User: The target is a thioredoxin family protein from Bowmanella yangjiangensis, possibly just one domain, and the design is an 83-residue minibinder.

Target: MREITSYEEFKTLSAERNQLLVYLTASWCGPCKSFSPVMEKVSDAFTSILTTVKVDVDKIPEVSANFKVRSVPTLLMVENGNAVEGMVGTQSYETVSRWLMSNVLVY

Starting binder: SRQERAILSLFERLAALTFRELREGFTKESVDEVGRIQNRFRALGVPPEIVRGQKRAFYRDPEAARAAIPEVVQEAMRAIAAQ

Predicted complex (target, then binder):
């Protein structure tokens, strides 16, 4: 899964892609320890139809501030710079996958 | 028509895939197949909103969504003709 290393990188990729799945996490996030492996599986399975990125909220605080995200882990579906859908907290691989299939842009 | 049958076939493939995913789980292979189906819809000129809407319907209520396929095919045919 691609980890974003600067806010400029995030903005560039957000402008280049019709849709991004954004995984917001932090090193102090206990639940993220169990959810990050789930998100790696999701990212790998969906590579052909969806761009997934990981953002550490301490390294790039602008992303969580811009989307007004107050907790981690959080998933955001970002389209044209706007968070159009979201999912807070840990979820199973099947729950995330089903949610993505309902929300992925098709072209 | 050939176009109509192609669109119908793609929605039926998507339905069968969704039933399998809901029964057996999501795999890279199943996601890749959705991607191939979506590329075929794009090549036929089917508006993405129709495909996305039917995908949502399949994951919400697969039996009802499958029963609606003939109507969705006609909606797609009308949308293509209006381009």
């Amino acid at each position: 899964m691609r980890e974003i290393t600067s806010y400029e990188e995030f903005k560039t990729l957000s402008a280049e892609r019709n849709q991004l799945l954004v995984y917001l996490t932090a090193s102090w996030c206990g639940p993220c320890k169990s959810f990050s492996p789930v998100m790696e599986k999701v990212s790998d399975a969906f590579t052909s139809i969806l761009t997934t990125v990981k953002v550490d909220v301490d390294k790039i605080p602008e992303v969580s501030a811009n989307f007004k995200v107050r907790s981690v882990p959080t998933l955001l579906m970002v389209e044209n710079g706007n968070a159009v859908e979201g999912m807070v907290g840990t979820q199973s691989y099947e729950t995330v996958s089903r949610w993505l299939m309902s929300n992925v842009l098709v072209y | 028509s050939r176009q109509e049958r192609a669109i119908l076939s793609l929605f039926e493939r998507l339905a069968a895939l969704t039933f399998r995913e809901l029964r057996e789980g999501f795999t890279k292979e199943s996601v890749d197949e959705v991607g191939r189906i979506q590329n075929r819809f794009r090549a036929l000129g089917v508006p993405p909103e129709i495909v996305r809407g039917q995908k949502r319907a399949f994951y919400r209520d697969p039996e009802a969504a499958r029963a609606a396929i003939p109507e969705v095919v006609q909606e797609a045919m009308r949308a293509i003709a209006a381009q």

How does the binder sit?

Expert: Every structure and binding effect here is a model's prediction, with no experiment behind it. The binder's second and third helices supply most contacts, meeting the target's last helix and its tail, which ends at Y107. Binder F26, V31, V34 and Y59 gather around target M101, while the second helix also reaches target A45, F46, S48 and I49.

User: What does the binder mutation V31H do in the opening round?

Expert: V31 rests against target A45, F46, I49 and M101. Histidine is predicted to be strongly deleterious, and no reliable bound arrangement emerges. A larger, polar ring probably fits poorly in this hydrophobic patch.

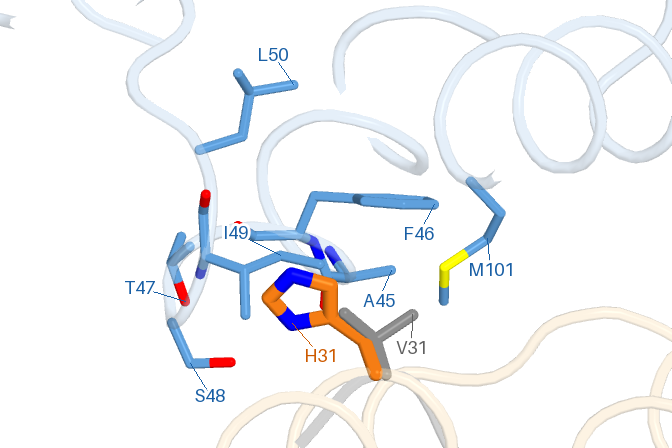
V31H overlaid on the parent's pose near target A45, F46, I49 and M101, with the old side chain gray, the new one orange and target residues blue. Dashes in these pictures mark polar contacts in a single prediction; some don't hold up in repeat predictions, and the text doesn't count them.

User: And R56Y?

Expert: R56 lies against target S102 and hydrogen-bonds to its backbone and to N103. The variant is predicted to bind more weakly. Tyrosine keeps the packing but neither hydrogen bond, suggesting that arginine's polar tip matters.

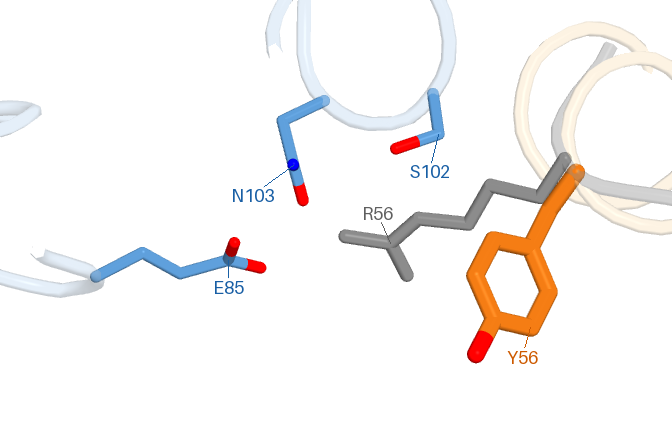
R56Y with target E85, S102 and N103.

User: What about L22D, in the first helix?

Expert: L22 leans on target R98, and replacing it is a predicted loss. D22 makes a backbone hydrogen bond with R98 but no salt bridge, and binder Y59 loses its bond to R98 and its contact with target M101. Despite new polar contacts elsewhere, nonpolar packing seems more useful here than an opposite charge.

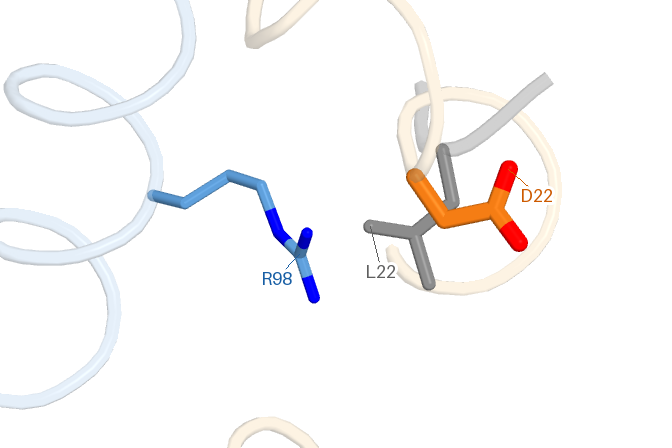
L22D beside target R98.

User: How does K55E fare?

Expert: K55 donates a hydrogen bond to the backbone of target M101. The mutation is predicted to destabilize the complex. Glutamate finds no lasting partner, and binder V31, F41 and R56 also lose contacts. Backbone carbonyls near the end of a helix suit a positive donor, so an acid is probably unwelcome.

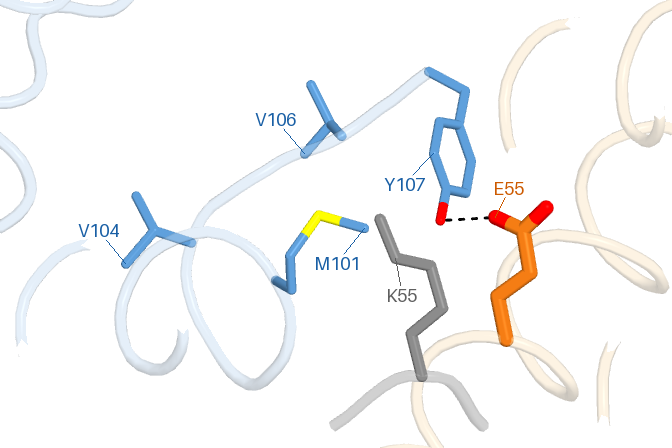
K55E with target M101, V104, V106 and Y107.

User: What happens with P48E?

Expert: Binder P48 sits against target Y107. Glutamate comes out behind in the prediction. It touches both L105 and Y107 on the target, while binder F41 loses Y107. Proline's rigidity at the start of the third helix may matter more than the added reach.

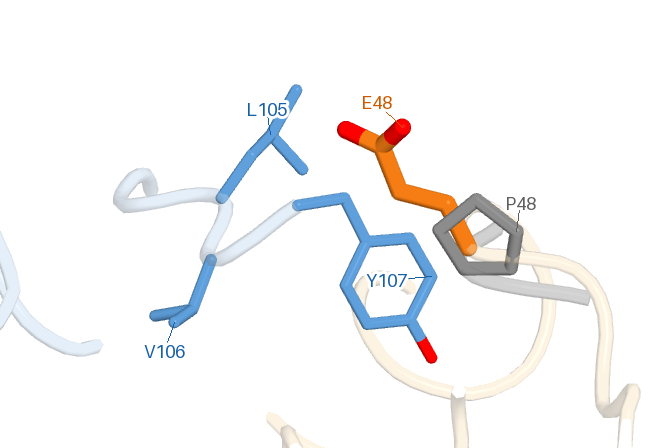
P48E with target L105, V106 and Y107.

User: And K28Y?

Expert: K28 contacts target A45. Tyrosine brings a large predicted loss. The binder has no dependable placement, so there are no new contacts to explain the result.

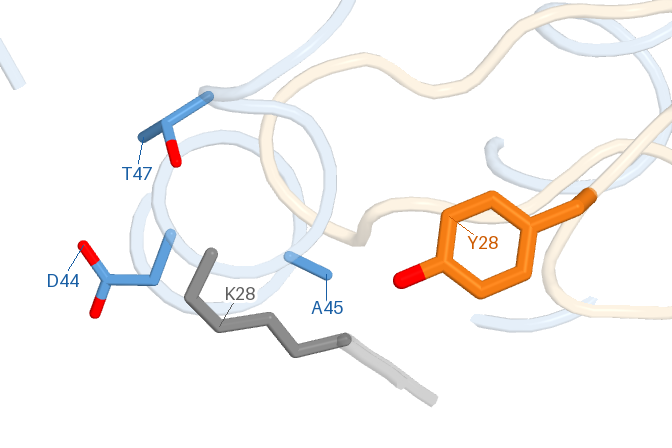
K28Y overlaid on the parent's pose near target D44, A45 and T47.

User: What does Y59K do?

Expert: Y59 covers target R98 and M101 and makes a backbone hydrogen bond with R98. Lysine is predicted to be strongly deleterious, leaving the binding arrangement uncertain. It removes a broad ring and puts a positive charge near R98, and either could be responsible.

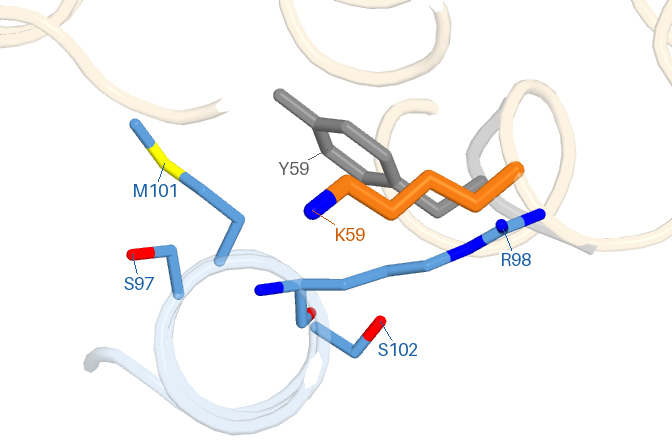
Y59K overlaid on the parent's pose near target S97, R98, M101 and S102.

User: How about T18V?

Expert: T18, in the first helix, has no persistent contact with the target. Valine is predicted to be beneficial, and T18V joins the parent sequence. V18 makes no steady contact either, though binder V51 now reaches target Y107. Swapping a hydroxyl for a methyl may improve the binder's own packing, but the contacts do not establish that.

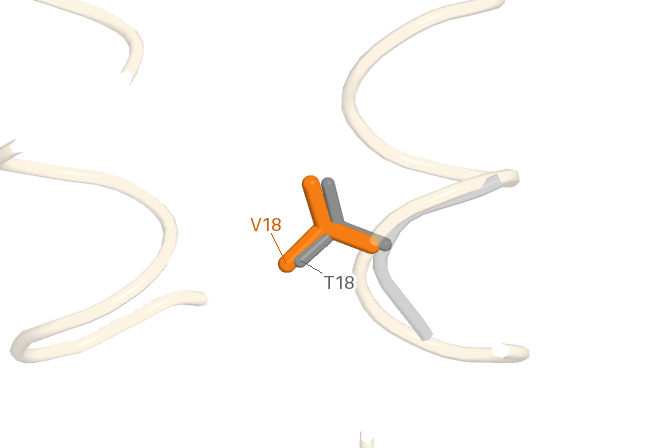
T18V, with no target residue close enough to draw.

User: What comes of R42F?

Expert: R42 lies along target Y107. The variant is predicted to bind more weakly than the new parent sequence. Phenylalanine contacts target V106 instead, binder F41 and V46 lose their contacts with Y107, and binder K28 loses a hydrogen bond to target T47. The rigid ring may disturb how the tail sits.

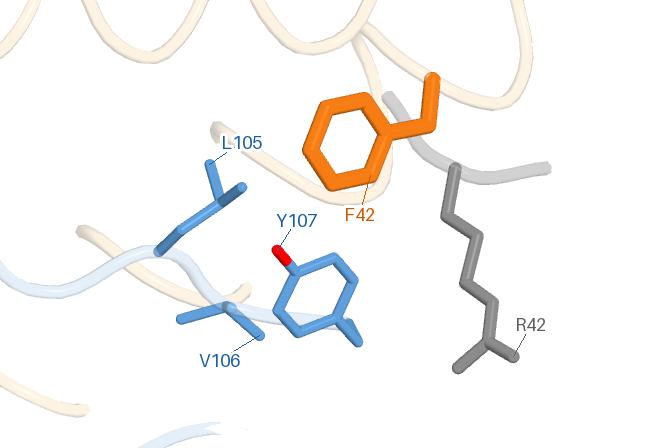
R42F with target L105, V106 and Y107.

User: And N39Q?

Expert: N39, in the second helix, has no steady partner on the target. Glutamine is a predicted gain and is carried forward. Its extra methylene plausibly supplies the reach for its new contact with target V106. Binder R52 and Y59 also gain packing, while F41 and V51 lose their hold on the tail.

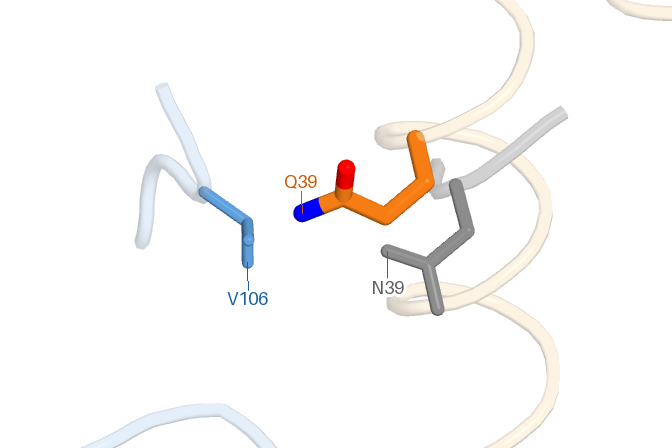
N39Q beside target V106.

User: What does E21Q change?

Expert: E21 only grazes target M101. The mutation is predicted to stabilize the complex and enters the parent sequence. Q21 is just as peripheral, but binder Q38 gains a hydrogen bond to the backbone of target V106, and binder V51 regains Y107, while Y59 loses target S102. Removing a charge beside a hydrophobic patch may help, though the contacts leave the cause open.

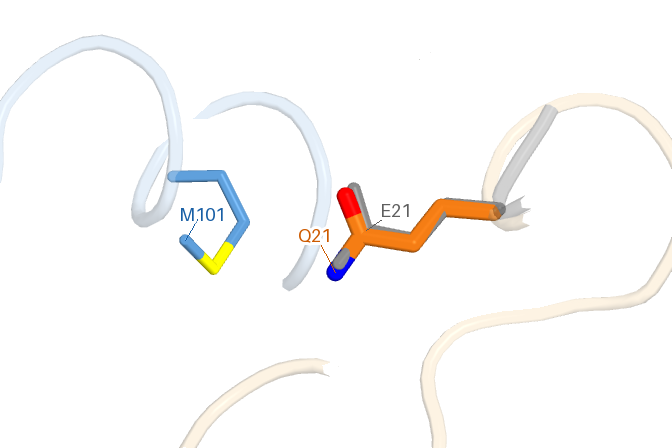
E21Q near target M101.

User: How does Y59Q compare?

Expert: Y59 still spans target R98 and M101, with its backbone hydrogen bond to R98. Glutamine is predicted to be deleterious. It packs and hydrogen-bonds with R98 but leaves M101, which binder Q21 now contacts. Together with the lysine result, this suggests that the ring's broad surface is valuable.

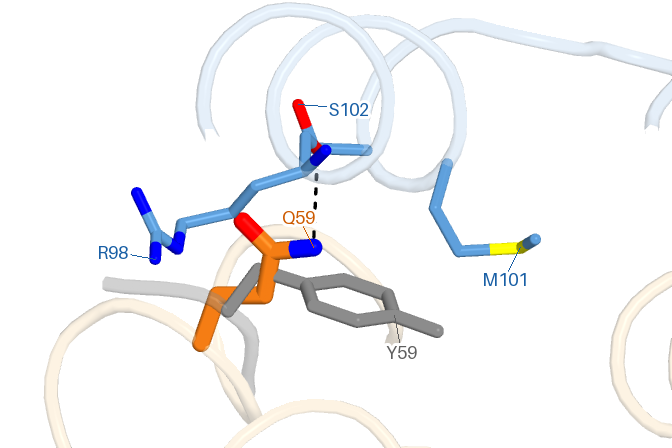
Y59Q with target R98, M101 and S102.

User: What about R56L?

Expert: In this parent sequence, R56 forms a salt bridge with target E85, hydrogen-bonds to N103 and touches S102. Leucine comes out behind in the prediction. Only the S102 contact survives, and binder Y59 stops packing against target R98. As with tyrosine, packing alone seems unable to replace arginine's polar interactions.

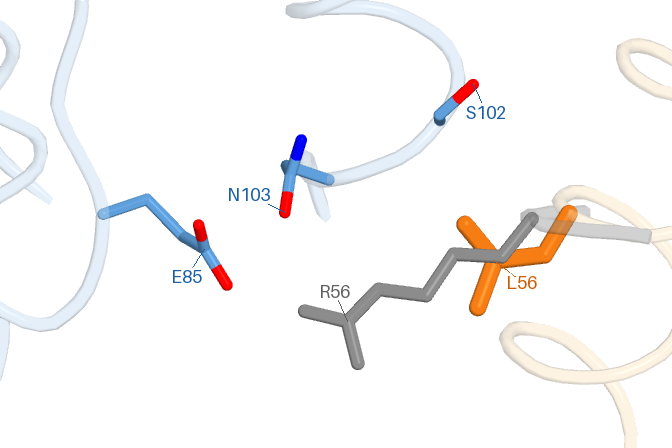
R56L with target E85, S102 and N103.

User: And F26M?

Expert: F26, in the loop after the first helix, nestles against target Y93, S97, R98 and M101, with a backbone hydrogen bond to Y93. Methionine is predicted to bind much more weakly. It keeps most of these contacts but loses the packing with Y93, and binder Q38 and V51 lose contacts with the tail. A flat, rigid ring probably fills this site better than a flexible chain.

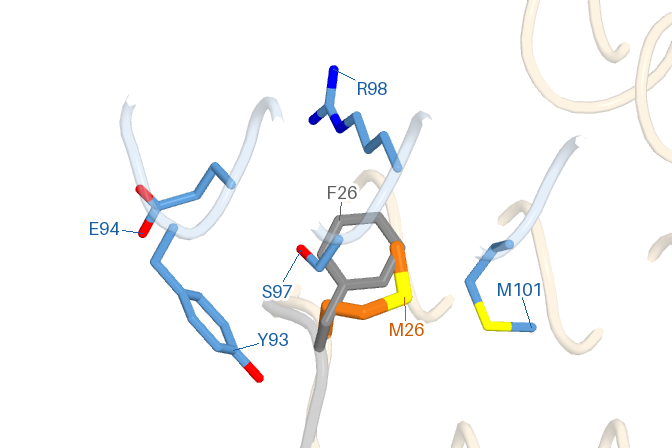
F26M with target Y93, E94, S97, R98 and M101.

User: What does D32S do?

Expert: D32 hydrogen-bonds to target S48. Serine is predicted to be neutral, so the parent sequence keeps D32. The shorter side chain only brushes S48, while binder K28 gains a salt bridge with target D44. Either the original bond contributes little or the new pairing offsets its loss.

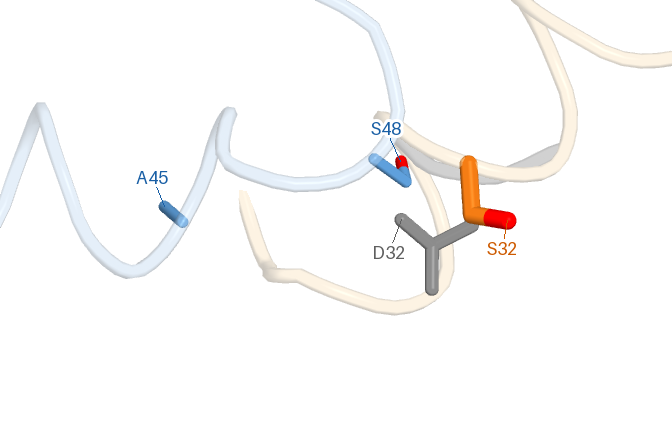
D32S with target A45 and S48.

User: How does R42L fare?

Expert: R42 now both packs against target Y107 and makes a backbone hydrogen bond with it. Leucine comes out level in the prediction and is not adopted. It keeps the packing, although that bond and the tail hydrogen bonds of binder Q38 and V46 disappear. Its aliphatic surface may stand in for arginine's stem.

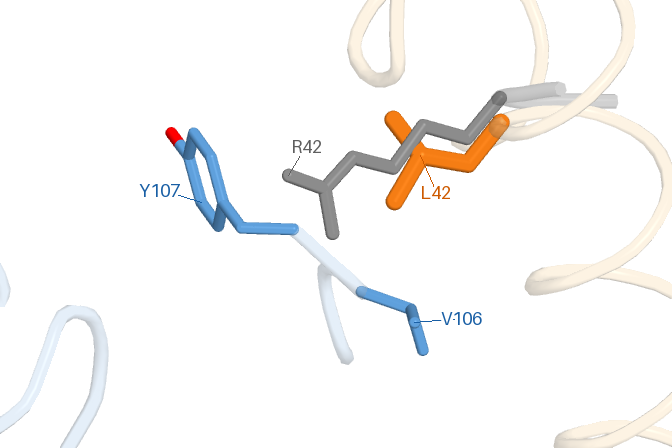
R42L with target V106 and Y107.

User: And R42Q?

Expert: Starting from the same R42 contacts with target Y107, glutamine is a predicted loss. It still touches Y107, but without the hydrogen bond. Binder V31 loses target M101, and tail contacts are reshuffled. Since leucine is tolerated and phenylalanine is not, the site may prefer aliphatic surface, which glutamine has less of.

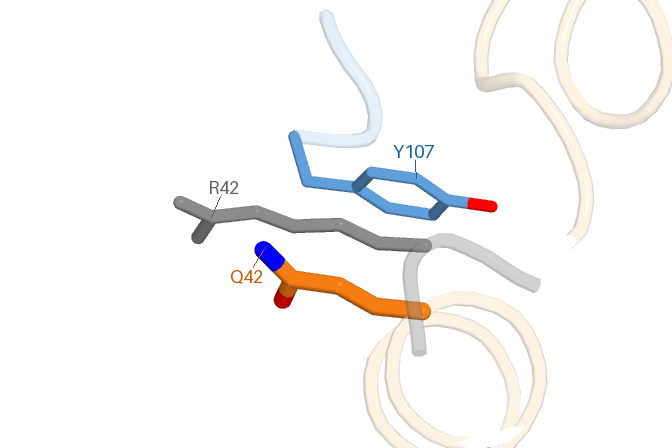
R42Q beside target Y107.

User: What does K28Y do in the present parent sequence?

Expert: K28 still contacts target A45. This time tyrosine is predicted to be neutral, and it is not kept. It lies across target A45, T47 and S48, and binder D32 adds packing with S48. The parent sequence has acquired T18V+N39Q+E21Q since the earlier large loss, so the effect appears to depend on background, for reasons the contacts do not reveal.

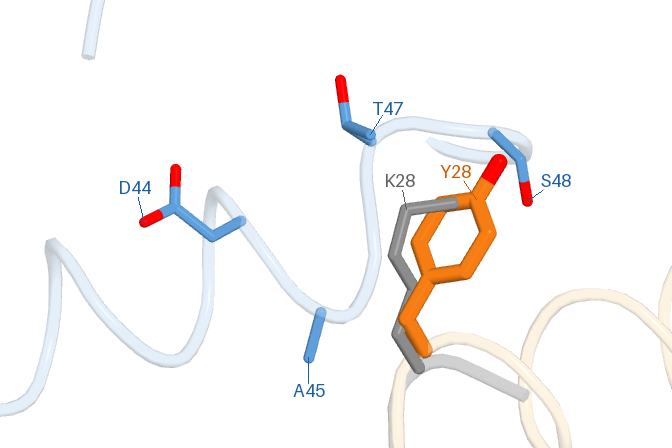
K28Y with target D44, A45, T47 and S48.

User: Which design comes out best overall?

Expert: The one carrying T18V+E21Q+N39Q. It is predicted to bind far more tightly than the start, with a confidently modelled interface. None of the mutated residues holds a steady target contact in that final structure, even Q39, so their benefit may be indirect.

Final binder: SRQERAILSLFERLAALVFRQLREGFTKESVDEVGRIQQRFRALGVPPEIVRGQKRAFYRDPEAARAAIPEVVQEAMRAIAAQ

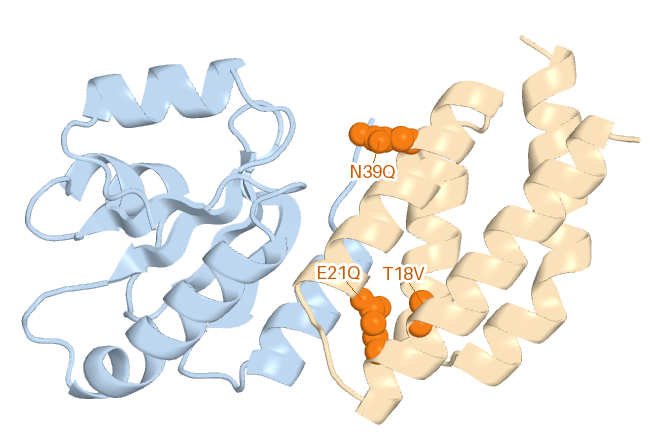
The final complex, with the target pale blue, the binder pale orange and side chains differing from the start as orange spheres.

User: What does this target want from a binder?

Expert: The predictions favor hydrophobic cover around target M101: a small nonpolar residue at binder position 31, aromatic rings at 26 and 59, and leucine at 22 against target R98. Beside that patch they favor long, positive donors, with binder K55 reaching the backbone of target M101 and V104, and binder R56 meeting target E85 and N103. Binder R52 also pairs with target E79, though it is never varied.

Along the target's tail, they favor proline at binder position 48 and arginine or leucine at 42, rather than phenylalanine or glutamine. At the margins, V18, Q21 and Q39 are preferred, position 32 tolerates serine, and tyrosine at 28 is a risk with no predicted reward. They disfavor acids at binder positions 22, 48 and 55, histidine at 31, losing either aromatic ring, and trading R56 for a residue that only packs.